# A nanobody against 6-carboxy-5,6,7,8-tetrahydropterin synthase

Let's begin on the surface that our nanobody covered: a stretch of helix, the neighbouring strands and several loops, including both ends of the chain. That surface belonged to 6-carboxy-5,6,7,8-tetrahydropterin synthase from Lactobacillaceae. Every structure and binding effect I describe was computed, not measured.

The target sequence: MSNKVLTYRLRTFINATHAVRWQGVQGVAHPHTWELILDIQPMTYPQPMKFEDIETVINDSIAVFSGEFLNTVAPFDDINPTLENFAEVLFDILTTALLKISCQLLDLSVGESPTRFINIALAQD

The starting nanobody: QLQLVESGGGLVQAGGSMRLSCAASRNSIVNAMGWHRQAPGKQRELVAKIANRGTDYADSVKGRFTISRDNTKNTVYLQMNSLKVEDTAVYYCAAWLVRSPDAYWGQGTQVTVSS

This is the structural model for those sequences.
Amino acid sequence: MSNKVLTYRLRTFINATHAVRWQGVQGVAHPHTWELILDIQPMTYPQPMKFEDIETVINDSIAVFSGEFLNTVAPFDDINPTLENFAEVLFDILTTALLKISCQLLDLSVGESPTRFINIALAQD
Amino acid sequence: QLQLVESGGGLVQAGGSMRLSCAASRNSIVNAMGWHRQAPGKQRELVAKIANRGTDYADSVKGRFTISRDNTKNTVYLQMNSLKVEDTAVYYCAAWLVRSPDAYWGQGTQVTVSS
């Protein structure tokens, strides 16, 4: 029985524009290269996985946002496309996609610029 | 450690329905839960998984089985409808803890579907 845990760390990007709404007023549209950093734990350890297979699942799941104005893409046609809300939506999408290849998403960092990231991590005991 | 207590199995006629339950002793540290099954002479196979709001199903049960979770009771459910004789198996609850090397398994509950 191992006392070690294997995780995969992958980075990918989404080029997308958003316009954050403040008190009901839509702001100026800003393009970003959104940076995503994922920590992923396989559920079927120690079976090795190819990075390419994981990357394909990730990139296919988020392709709906690539090159888009987020405000026109569900759910951001309804909820405010803030960094925080985008990260929450991405976490849910990526969790479901990775589950199909028997992987758990442990952590997601989403950056709107090289210096501004938020992180969503599963709680630990 | 984490303990999984399964219930709800038994004998059912083909075309019938059955609901399995699995209570986890600690819900706050469990991320993914699911159900596997093992028929006599066969390998254990995935039936359904749930993590956060995402679900995944084996092709053989899609549209007939639904996995759901009640966090207030630390319990996962498997609703099995339109049961077939080939669904006969021991059903095992599984849980995956955050940053844990192994899955946790229940003792299994027998589901028998008669024609």

At each step, a variant was ranked against the best design so far, which I call the reference. Residues are numbered sequentially along each chain, without an antibody numbering scheme.

## CDR2 and CDR3 across the helix and strands

We began with asparagine 52 to histidine and arginine 99 to lysine. Judged against the reference, the pair conferred greatly diminished predicted binding. The binder's Asn52 had hydrogen-bonded to target Asp92, while its Arg99 had formed salt bridges with target Asp39 and Asp107. The variant could not be placed reliably. Lysine kept the charge without arginine's broad hydrogen-bonding group, but either change could have been responsible.

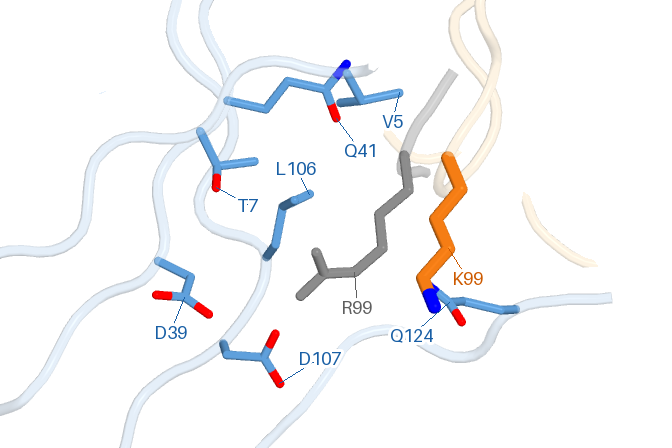
Arginine 99 to lysine, overlaid on the earlier pose near target Asp39 and Asp107, with the old side chain gray, the new one orange and target residues blue. The close-ups each come from a single predicted structure, whose polar contacts are dashed; the text counts only contacts that most of the models share.

When glycine 54 to threonine and tryptophan 96 to threonine were introduced, binding was predicted to weaken sharply. The binder's Gly54 had only grazed the target helix, whereas its Trp96 had lain against target Met43 and hydrogen-bonded to that residue's backbone. No dependable pose emerged. Losing the large ring was a plausible cause, though not an isolated one.

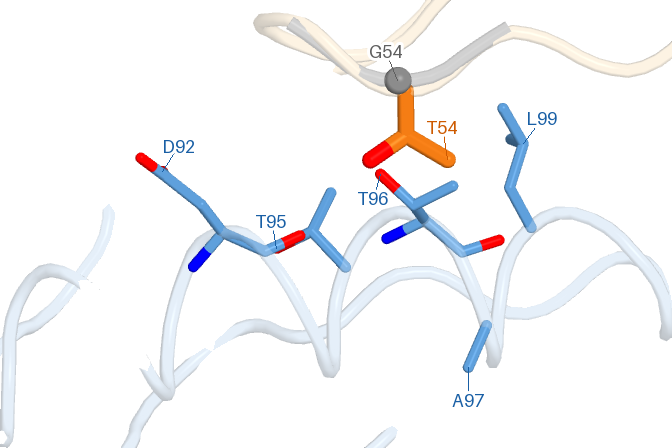
Glycine 54 to threonine, overlaid on the earlier pose near target Thr96 and Leu99.

As for proline 101 to glutamate, the binder ended up with far worse predicted binding. The proline had merely brushed target Ser2, Lys4, Val5 and Tyr45, and the variant's position was uncertain. Such light contacts explained little; perhaps the rigid ring had held CDR3 in shape.

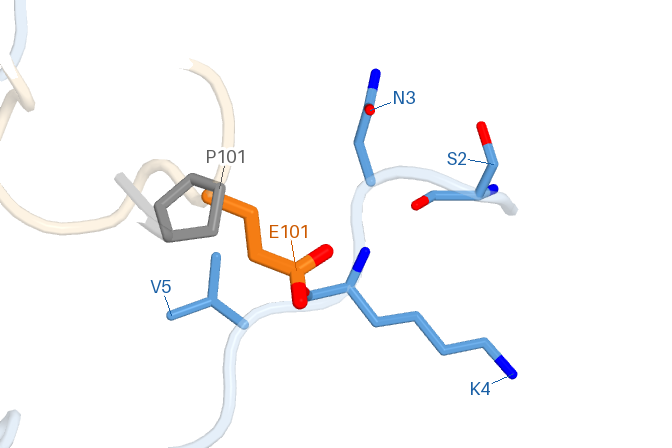
Proline 101 to glutamate, beside target Ser2, Lys4 and Val5.

The variant combining isoleucine 29 to arginine with arginine 99 to leucine behaved, in the model, as a severely compromised binder. The binder's Ile29 had scarcely reached target Asp125, and leucine could not have replaced the salt bridges of its Arg99. With both changed and no trustworthy pose, the cause remained open.

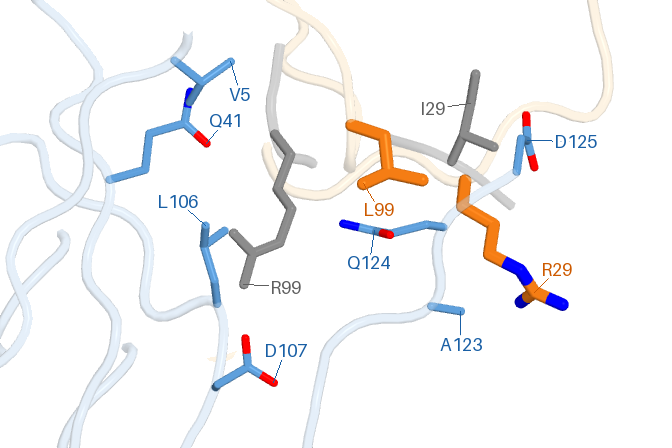
Isoleucine 29 to arginine and arginine 99 to leucine, overlaid on the earlier pose near target Asp107 and Asp125.

Next came arginine 99 to tyrosine with aspartate 102 to tyrosine. Against the reference, they conferred much weaker predicted binding. Aromatic rings replaced both the salt-bridging arginine and an aspartate that had rested on target Met1. No convincing arrangement emerged to tell us which mattered.

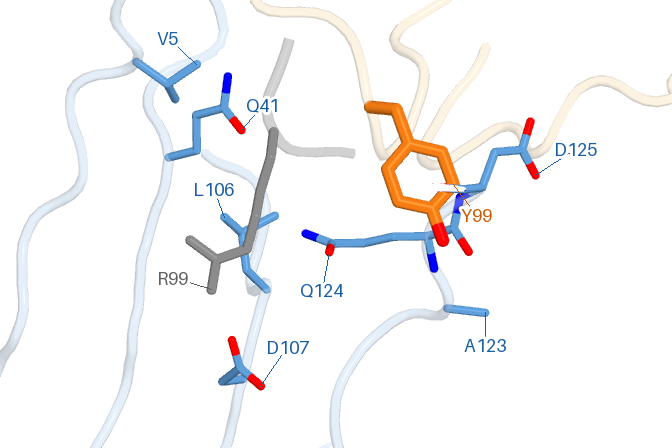
Arginine 99 to tyrosine, overlaid on the earlier pose near target Leu106 and Asp107.

## CDR1 around the target's Gln104

Once asparagine 31 to tyrosine was introduced, modelled binding weakened drastically. The asparagine had hydrogen-bonded to target Gln104 and nestled against it and target Leu122. The variant had no reliable placement, suggesting that this spot suited a compact amide better than a bulky ring.

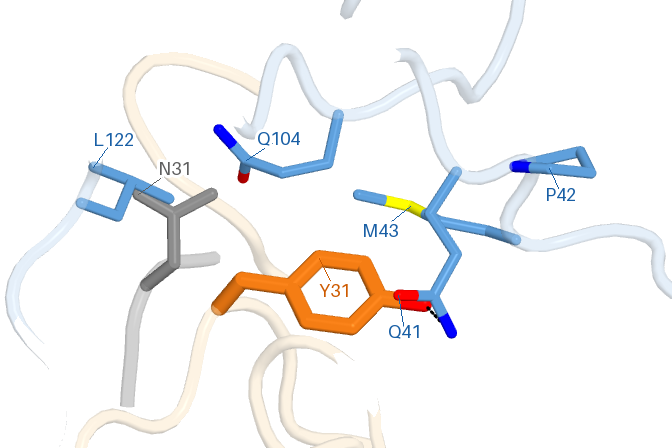
Asparagine 31 to tyrosine, near target Gln104 and Leu122.

As for asparagine 31 to tryptophan with aspartate 56 to tyrosine, predicted binding ended up far worse. The same amide disappeared, along with an aspartate that had leaned on target Leu99 and Lys100, and the pose was unresolved. This fitted the previous step, although the cost at binder position 56 remained unknown.

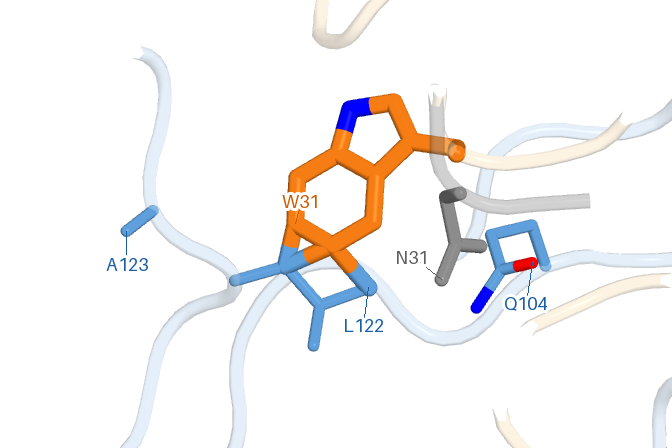
Asparagine 31 to tryptophan, near target Gln104, Leu122 and Ala123.

The variant carrying asparagine 31 to leucine and arginine 99 to isoleucine was predicted to be a badly compromised binder. Neither hydrocarbon side chain could have supplied the former polar links to target Gln104, Asp39 and Asp107. Either loss might have explained the lack of a settled pose, and the starting design remained our reference.

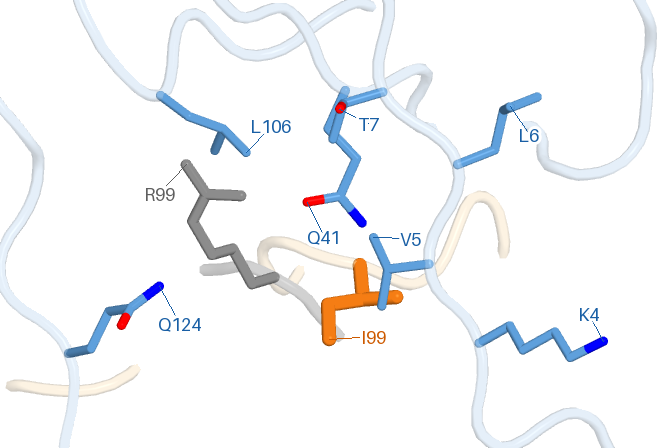
Arginine 99 to isoleucine, overlaid on the earlier pose near target Gln41 and Leu106.

Judged against that reference, alanine 32 to valine conferred improved predicted binding. Alanine had hardly reached target Met43 and Gln104; valine pressed against both, and against target Leu99. The fuller packing apparently outweighed the losses elsewhere: hydrogen bonds from binder Lys49 to target Ser102 and from binder Asn52 to target Asp92, and contact between binder Ala51 and target Leu99. The valine was carried forward.

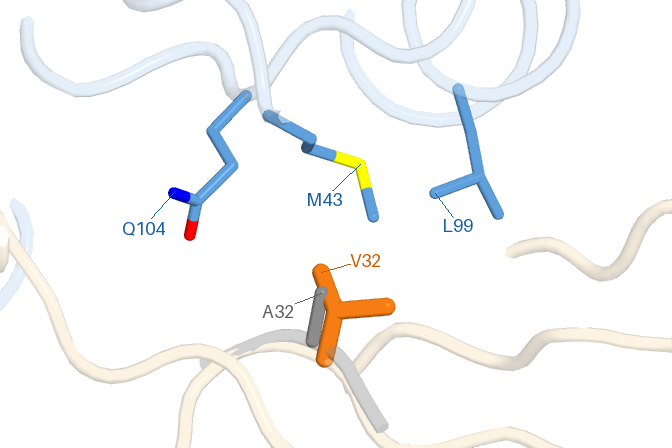
Alanine 32 to valine, among target Met43, Leu99 and Gln104.

## CDR3 along the target's Gln41 and Leu122

When serine 100 to valine was introduced, binding was predicted to improve, and this variant became the reference. Both residues hydrogen-bonded to target Gln41 through their backbone, so that contact did not explain the gain. Next door, binder Pro101 traded target Val5 for Tyr45. Valine's branched side chain may have favored an extended backbone suited to the target strand.

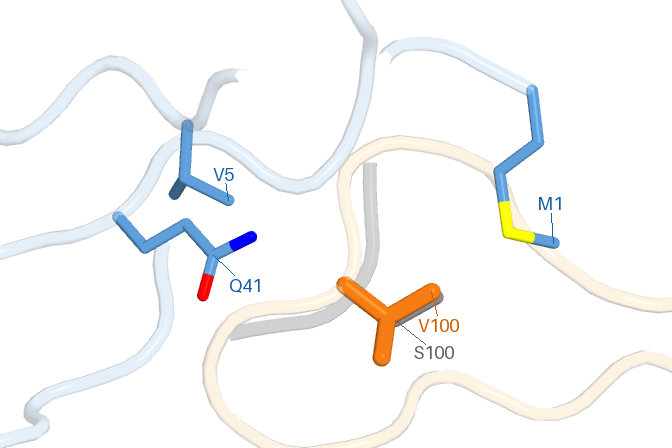
Serine 100 to valine, near target Met1, Val5 and Gln41.

As for glycine 54 to alanine with valine 98 to proline, the binder ended up binding better in the model, and both were kept. Alanine settled on target Thr96, while proline retained valine's contact with target Leu122 but not Gln124. Binder Ala51 regained target Leu99, while binder Arg53 and Pro101 eased off target Asp92 and Tyr45, respectively. Added helix packing or a stiffer CDR3 could have helped; neither change was tested alone.

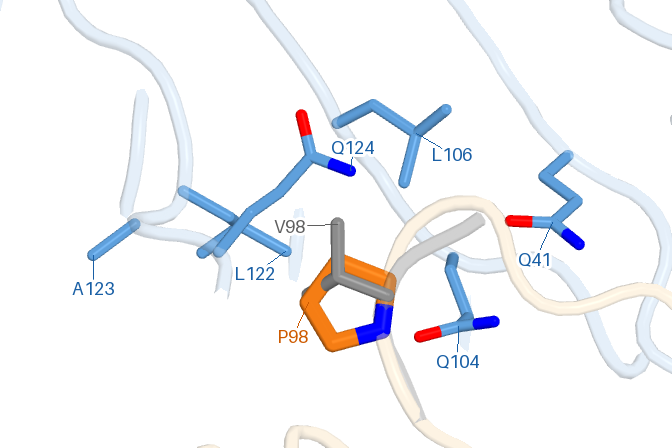
Valine 98 to proline, near target Leu122 and Gln124.

The proline 98 to leucine variant behaved as a much poorer binder in the prediction. Leucine reached target Gln104 and Leu106 as well as Leu122, but binder Asn31 lost its contact with that same Leu122. Notice that touching more residues did not help. Leucine may have crowded CDR1 or loosened CDR3, and proline stayed.

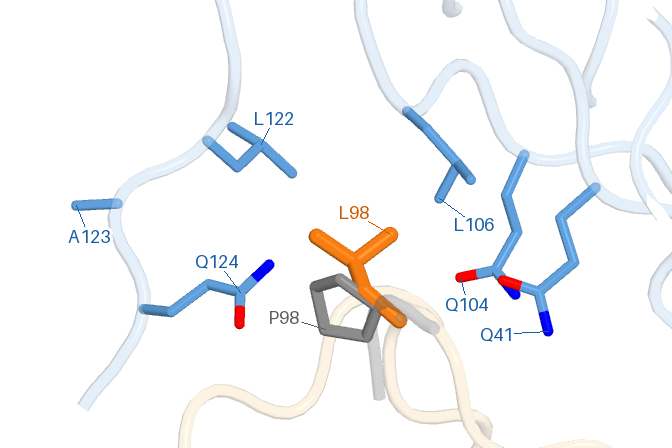
Proline 98 to leucine, near target Gln104, Leu106 and Leu122.

Compared with the reference, arginine 99 to tyrosine, now alone, conferred greatly diminished predicted binding. By this stage the arginine no longer showed its salt bridges. It lay against target Leu106 and Gln124 and hydrogen-bonded to target Gln41, Gln124 and the backbone of Leu122. Tyrosine held no lasting contact and the pose shifted, suggesting that arginine's reach and hydrogen bonding had anchored the loop.

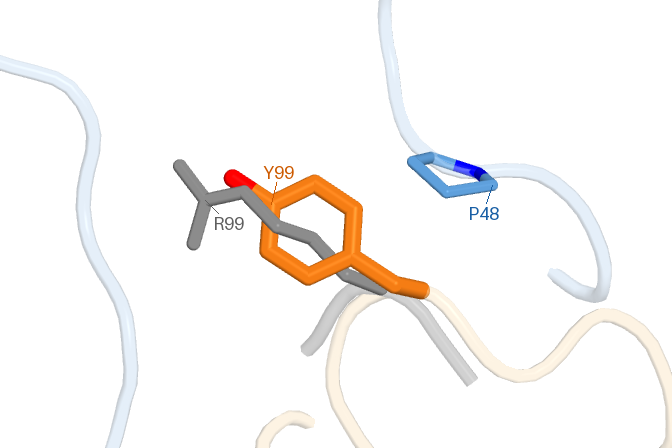
Arginine 99 to tyrosine, with the old binder overlaid on the new pose and target Pro48 drawn.

## Around the target's Asp92, Met1 and Met43

With arginine 53 to histidine introduced, binding was expected to stay about the same. The arginine, salt-bridged to target Asp92 at the start, only skimmed it in the reference, and histidine found no regular partner. There was apparently little to lose, and the reference stood.

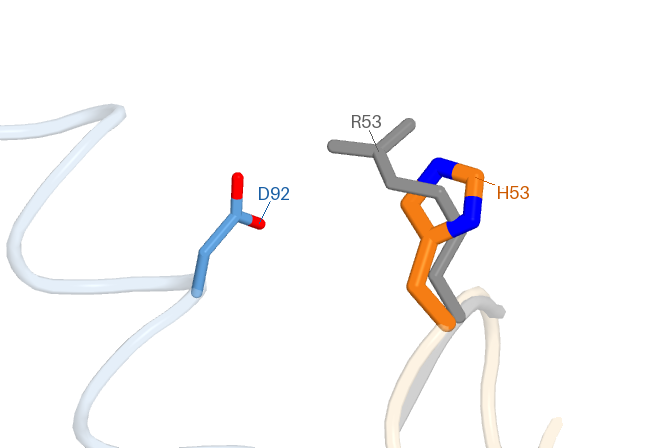
Arginine 53 to histidine, near target Asp92.

As for aspartate 102 to glutamate, the binder was predicted to bind about as well as before. Aspartate had only a glancing contact with target Met1 and Ser2, and the longer acid made none consistently. The position seemed peripheral, and the change was not retained.

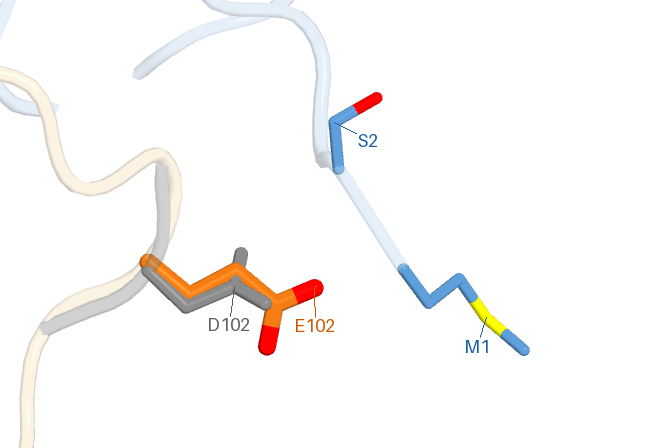
Aspartate 102 to glutamate, near target Met1 and Ser2.

The tryptophan 96 to asparagine variant behaved as a compromised binder in the model. Asparagine still touched target Met43 but lost the hydrogen bond to its backbone, and a restored bond from binder Lys49 to target Ser102 did not compensate. Tryptophan stayed, its advantage probably being a broad ring with a well-placed donor.

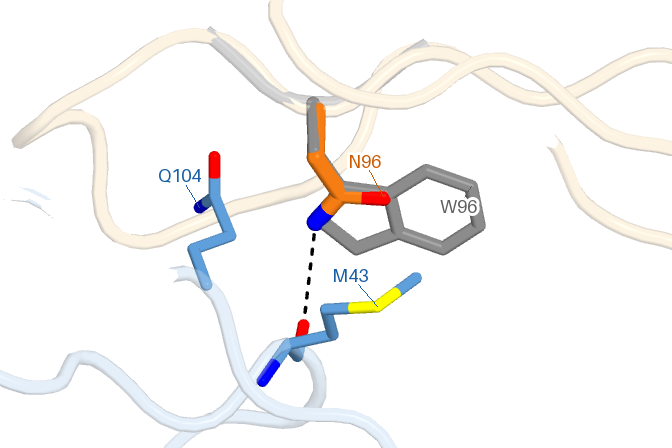
Tryptophan 96 to asparagine, near target Met43 and Gln104.

## The whole interface

The best design in the series combined alanine 32 to valine, glycine 54 to alanine, valine 98 to proline and serine 100 to valine. It was predicted to bind far better than the start, with a confidently modelled interface.

Its sequence: QLQLVESGGGLVQAGGSMRLSCAASRNSIVNVMGWHRQAPGKQRELVAKIANRATDYADSVKGRFTISRDNTKNTVYLQMNSLKVEDTAVYYCAAWLPRVPDAYWGQGTQVTVSS

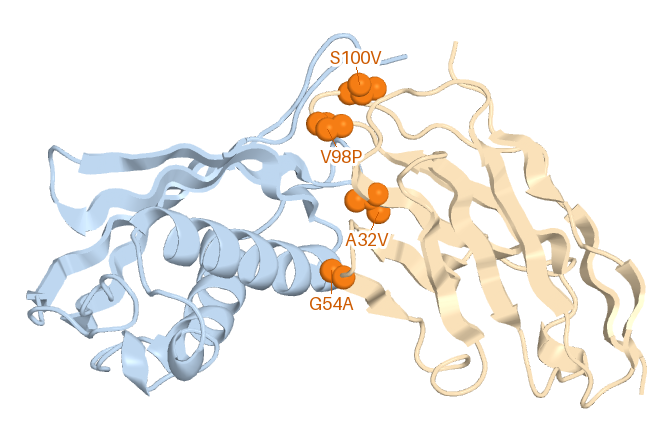
The final complex, with the target pale blue, the binder pale orange and side chains differing from the start as orange spheres.

So what did this target want? Around its Met43, Leu99 and Gln104, the predictions favored a binder with a compact amide at 31, a modest hydrophobic side chain at 32 and tryptophan at 96. Along its strands, they favored the long, hydrogen-bonding binder Arg99, set among Pro98, Val100 and Pro101, which probably restrained the loop. The target helix was covered by the binder's small Ala51 and Ala54, together with Lys49 and Asp56, though none of these was tested alone.

The predictions tolerated histidine at binder position 53 and glutamate at 102, without gain. They argued against bulky replacements at 31, leucine at 98, glutamate at 101, shrinking Trp96 and giving up Arg99.